Side-chain preferences of a nanobody against an anti-sigma factor antagonist

The surface that this nanobody covers on its target, an anti-sigma factor antagonist, is mostly helical, with exposed hydrophobic side chains, accessible backbone groups and several charged residues. All structures and binding effects described here are model predictions, and experiments might show something different.

Target sequence: MTIESKKDKDKLTLTVTGRIDSSTAPRFEKTLQESYDGITQLVFDFQKLEYISSAGLRVLLSAQKKMNQQGSMKIVNVGEAIMEIFVLTGFTSILNIG

Starting nanobody: QWQLVESGGGLVQAGGSLRLSCTASGFTFSDYDMGWYRQTAGNEREWVAFINIKRRSYYADSVKGRFTISRDNAKNTVYLQMNSLKPEDTAVYYCAAQKLLYDDYSLDLRYYWGQGTPVTVSS

Residues are numbered sequentially along each chain, not by an antibody scheme. The nanobody's framework residues Y37 and W47 together cover target M83, E84, V87 and L88. Its CDR2 loop lies around target T92, while CDR3 extends across target F91 and I94 to L61 and K65. Each variant is made from and compared with the working design, the best sequence so far, which is initially the starting nanobody.

The first variant combines N52M in CDR2 with Y105D in CDR3, and its predicted effect is neutral. Methionine gives up the asparagine's hydrogen bond to the backbone of target T92. The new aspartate forms a salt bridge with target K65, but binder D104 loses its own, so one ion pair replaces another. Neither mutation is kept.

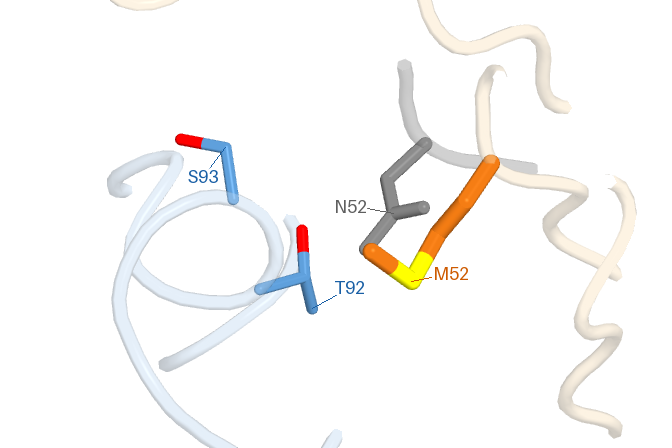
N52M beside target T92 and S93, with the old side chain in gray, the new one in orange and target residues in blue. In every panel, a dashed line is a polar contact in that particular model; the text follows the consensus of the predictions, so the two can differ.

R56E in CDR2 and L107F in CDR3 are together predicted to strengthen binding. Where leucine touches only target F91, phenylalanine also reaches S54, L57 and R58. Glutamate at 56 loses the arginine's hydrogen bond to the backbone of target I97, while binder K54 gains contact with target S93. The ring's broader packing is a plausible cause, although the two mutations are not separated. Both enter the working design.

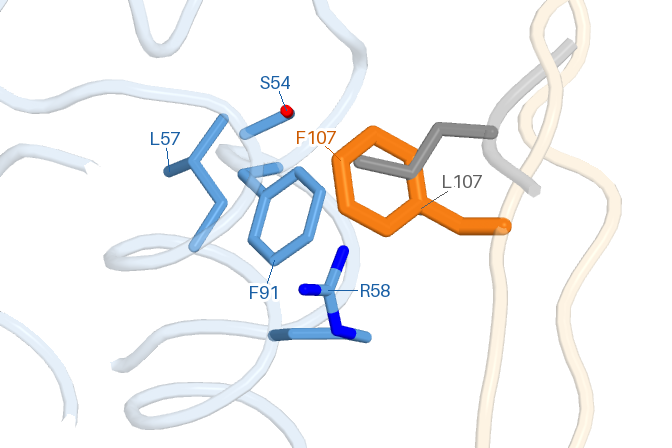
L107F with target S54, L57, R58 and F91.

For the CDR3 mutations Y102F, F107Y and L109W, the predicted effect is negative. Position 102 still rests on target L61 and I94, but tyrosine at 107 loses target R58, and tryptophan at 109 leaves target T89 and only grazes L88. Either loss could contribute, and the variant is set aside.

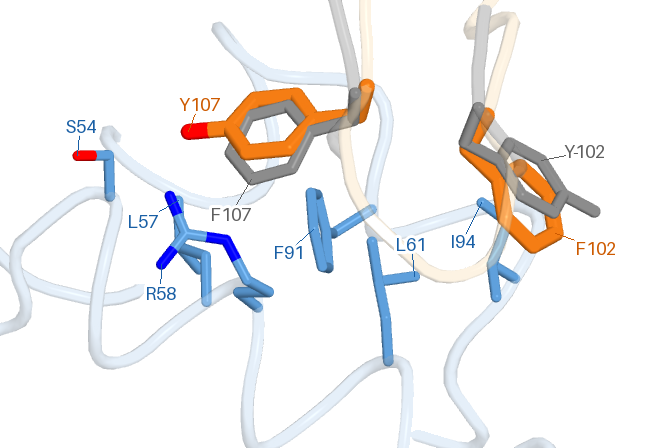
F107Y and Y102F with target S54, L57, R58, L61, F91 and I94.

Y105E alone leaves predicted binding essentially unchanged and is not retained. Both side chains merely brush target R58, so the added negative charge finds no steady partner despite the nearby arginine.

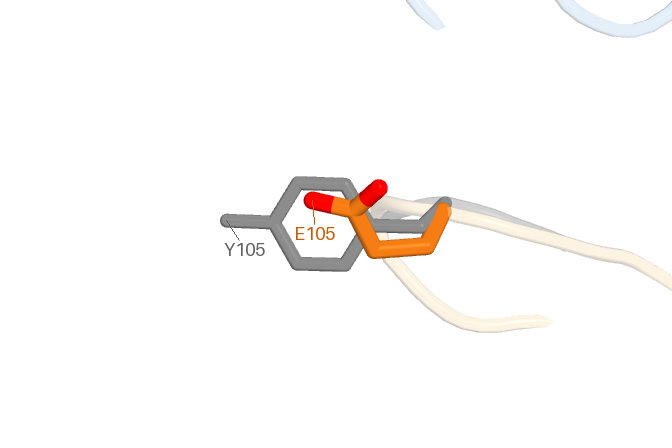
Y105E, with no target residue near enough to be drawn.

Pairing Y58N in CDR2 with Y102E in CDR3 is predicted to weaken binding greatly. In the working design, which stays as it is, Y58 covers target M83, V87 and T92, and Y102 covers target L61 and I94. The variant cannot be placed reliably on the target. Its smaller polar side chains may suit these largely nonpolar patches poorly, particularly a glutamate facing leucine and isoleucine.

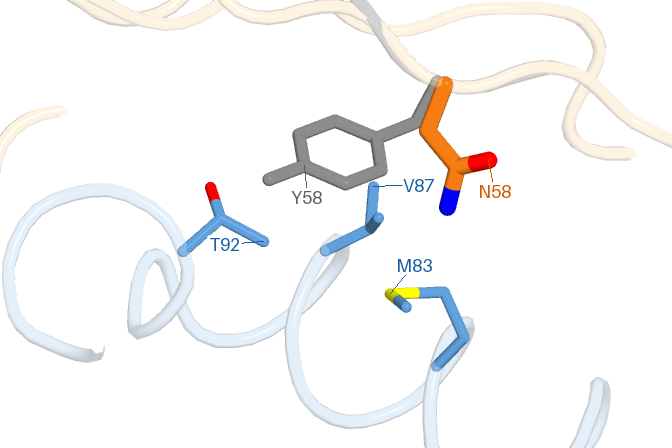
Y58N, overlaid on the working design's pose, with target M83, V87 and T92.

F107Y with L109D has a negative predicted effect and is discarded. Its binding geometry is too uncertain to assign new contacts. It adds a hydroxyl to the ring that lay against target L57 and F91, and a charge where leucine met target T89. Either group might be costly to withdraw from water.

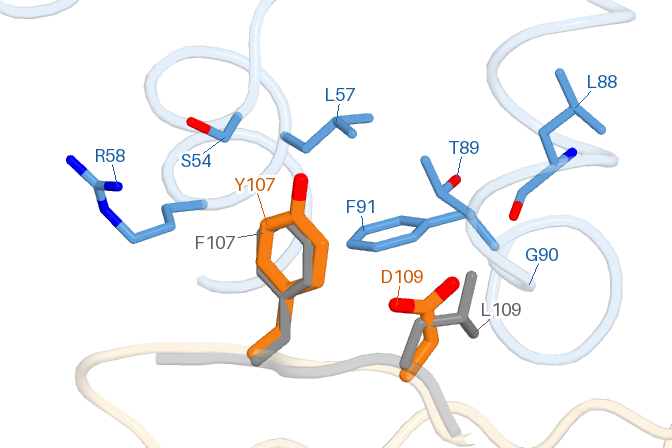
F107Y and L109D with target S54, L57, R58 and L88 through F91.

With Y58G, the predicted effect is neutral, and the working design keeps its tyrosine. Glycine abandons the packing against target M83, V87 and T92, while binder framework residue D61 gains a backbone hydrogen bond with target E80. That bond may compensate, but in any case the ring appears dispensable in this background.

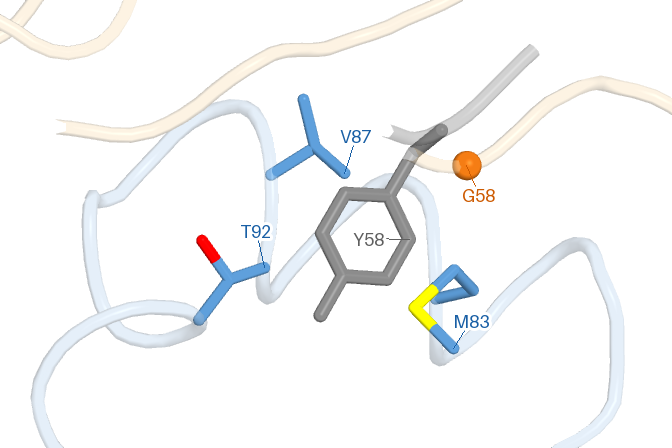
Y58G with target M83, V87 and T92.

The combination of E56L, Q98W and L100Y is predicted to weaken binding sharply. Beforehand, binder E56 hardly meets the target, whereas in CDR3, Q98 hydrogen-bonds to the backbone of target V87 and L100 fits against target G90, F91 and I94. No dependable arrangement emerges for the variant, which is dropped. Two larger rings may crowd a region that lies close to the target backbone.

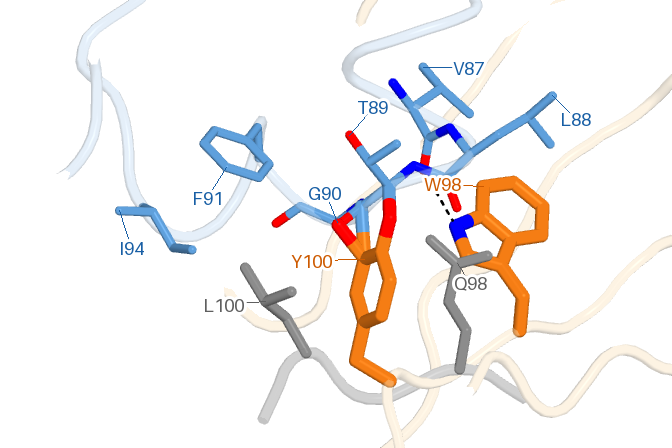
L100Y and Q98W with target V87 through F91 and I94.

N52H by itself has a strongly negative predicted effect and is also dropped. The asparagine bonds to the backbone of target T92, and with histidine the complex is no longer modelled with confidence. Losing that bond seems an insufficient explanation, because methionine is tolerated here alongside Y105D. A rigid ring may fail to fit where a flexible chain can adjust.

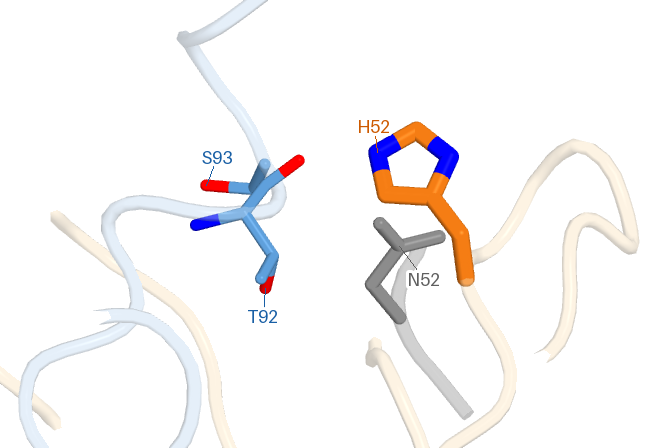
N52H with target T92 and S93.

S106G in CDR3 makes no appreciable difference to predicted binding, so serine stays. Either residue only skims target R58, suggesting that this position, like its neighbour 105, is peripheral.

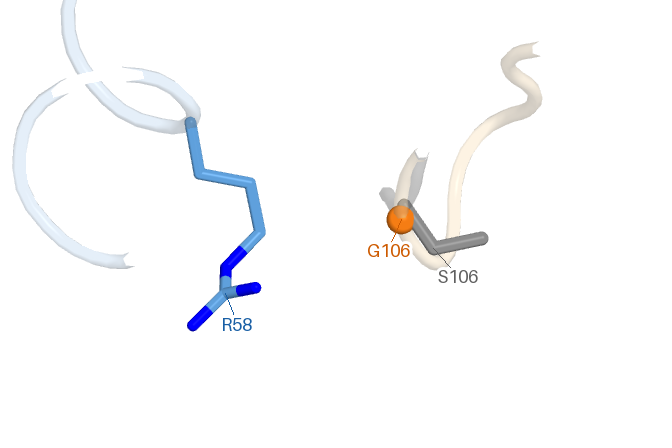
S106G with target R58.

When F50W in CDR2 accompanies Q98N and L109N, the predicted effect is positive. Asparagine at 109 preserves the packing against target T89 and adds a hydrogen bond to its backbone. The shortened amide at 98 loses its bond to target V87, tryptophan lies on that valine as phenylalanine did, and binder D61 gains a backbone hydrogen bond with target E80. A neutral amide may suit the exposed backbone facing 109, though its contribution is not isolated. All three mutations are carried forward.

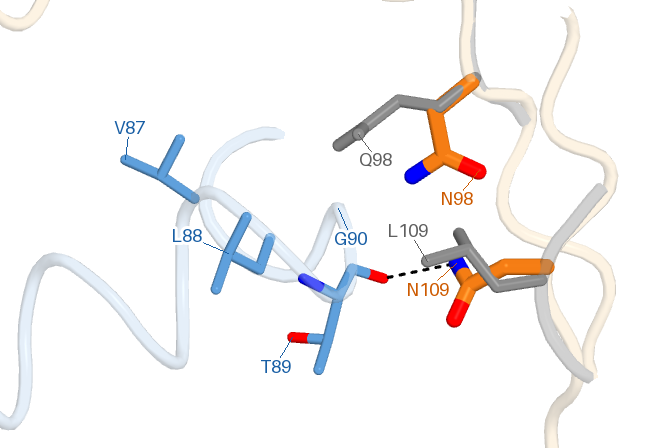
Q98N and L109N with target V87, L88, T89 and G90.

Y58S is predicted to weaken binding and is not adopted. Of the tyrosine's contacts with target M83, V87 and T92, serine retains only a faint touch on V87, and binder D33 loses a hydrogen bond to target S93. Since glycine is tolerated in the earlier background, the cost of removing the ring may depend on the replacement or on the surrounding sequence.

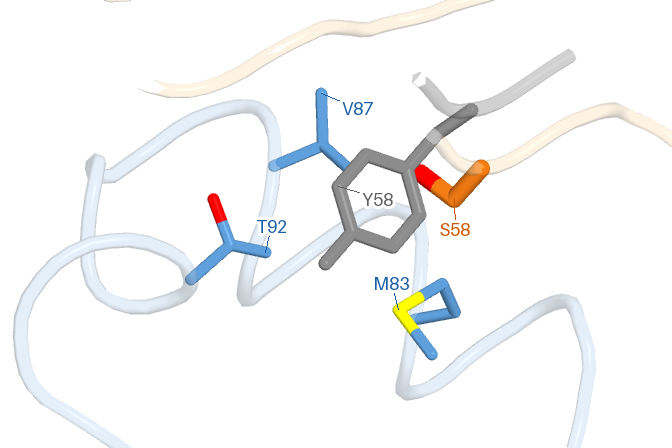
Y58S with target M83, V87 and T92.

The reversion W50F is neutral in its predicted effect, and tryptophan remains. Both rings contact target V87, while target S93 exchanges a hydrogen bond with binder D33 for one between its backbone and binder K54. This suggests that the gain from the earlier triple mutation comes mainly from Q98N, L109N or both.

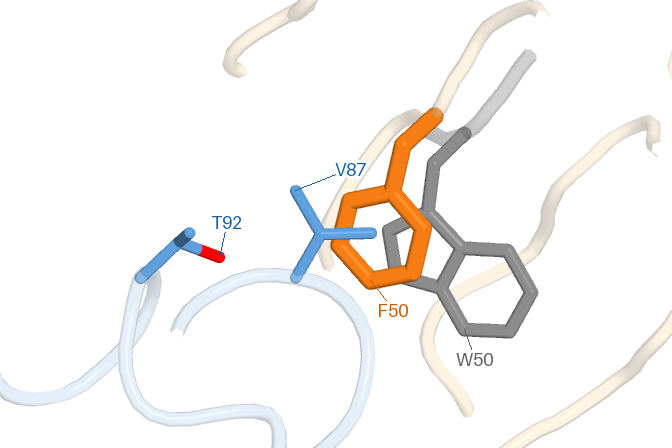
W50F with target V87 and T92.

Y58F, N98D and F107N together have a large negative predicted effect, and none is kept. The variant's position on the target is unresolved, so only the old contacts offer clues. Asparagine probably cannot reproduce the ring's spread over target S54, L57, R58 and F91, and aspartate would bring a charge near target L88 to G90. Their shares, and that of the hydroxyl removed at 58, remain unknown.

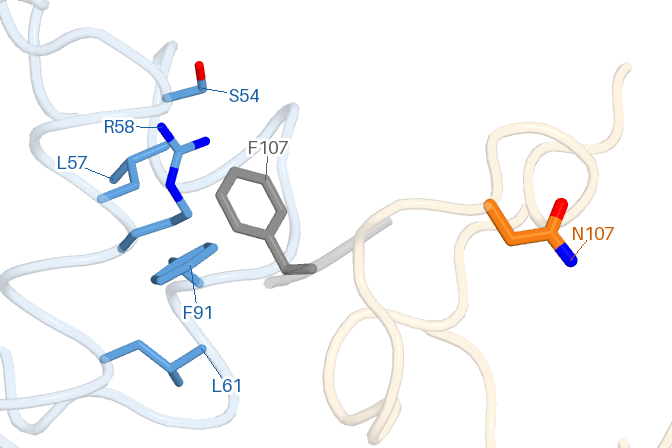
F107N, overlaid on the working design's pose, with target S54, L57, R58, L61 and F91.

D104E is predicted neither to strengthen nor to weaken binding, and aspartate is retained. Glutamate maintains the salt bridge with target K65 and adds some packing against it, so either acidic side chain appears to serve.

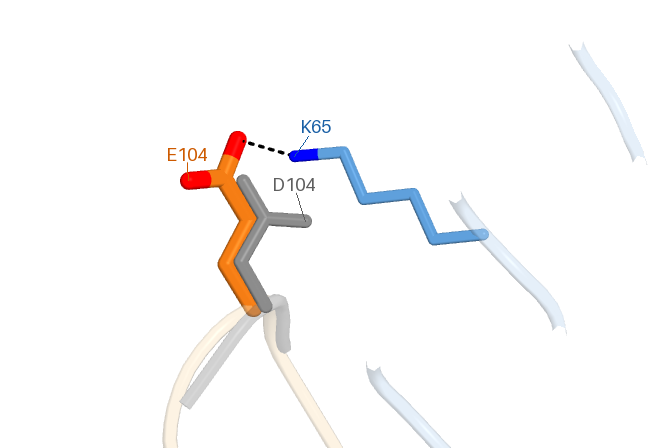
D104E with target K65.

W50Y is predicted to strengthen binding and joins the working design. Tyrosine keeps the ring contact with target V87 and adds a hydrogen bond to its backbone, although binder D33 and I53 lose their contacts with target S93. Because phenylalanine and tryptophan perform alike here, the hydroxyl is the likely source of the gain.

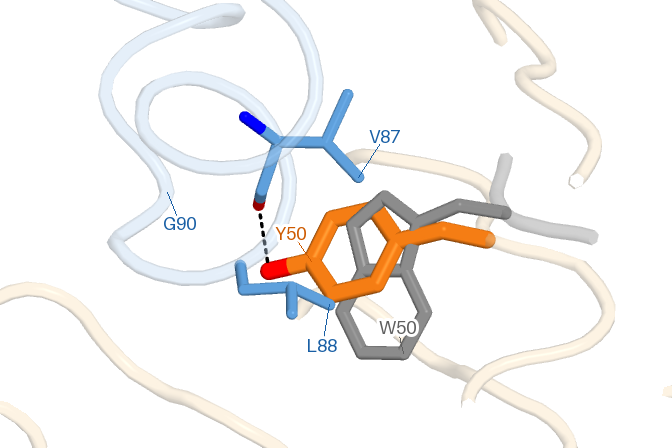
W50Y with target V87, L88 and G90.

This last variant is the best overall, differing from the start by F50Y, R56E, Q98N, L107F and L109N. Their combined predicted effect is strongly positive, although the interface is modelled with only moderate confidence.

Final nanobody: QWQLVESGGGLVQAGGSLRLSCTASGFTFSDYDMGWYRQTAGNEREWVAYINIKRESYYADSVKGRFTISRDNAKNTVYLQMNSLKPEDTAVYYCAANKLLYDDYSFDNRYYWGQGTPVTVSS

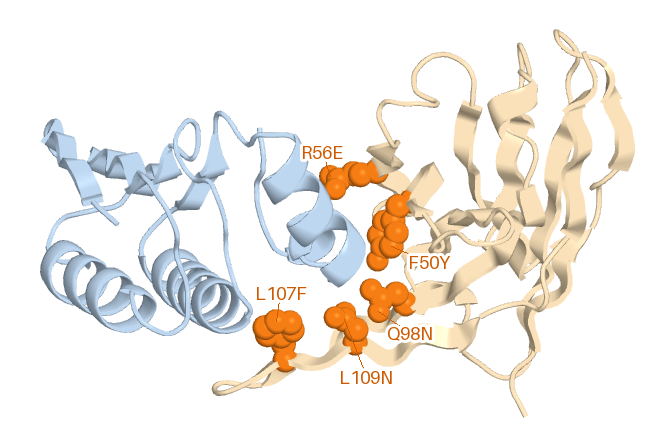
The final complex, with the target in pale blue, the binder in pale orange and side chains that differ from the start as orange spheres.

Against this target, the predictions favor hydrophobic coverage combined with neutral groups that bond to exposed backbone. Binder Y37 and W47, which are never varied, cover target V87 and L88. In CDR3, L100, Y102 and F107 cover the patch formed by target L57, L61, F91 and I94, with phenylalanine the best-supported choice at 107. Binder Y50, N98 and N109 bond in the final model to the backbone of target V87, L88 and T89 respectively, and the evidence is most direct for tyrosine at 50. Asparagine suits position 52, tyrosine is the safer choice at 58, and an acidic residue at 104 pairs with target K65. Binder positions 105 and 106 tolerate the changes tried.

The predictions disfavor histidine at 52 and serine at 58. Less certainly, because these mutations occur only in combinations, they also argue against larger aromatic rings at 98, 100 and 109, negative charges at 98, 102 and 109, and more polar replacements for F107.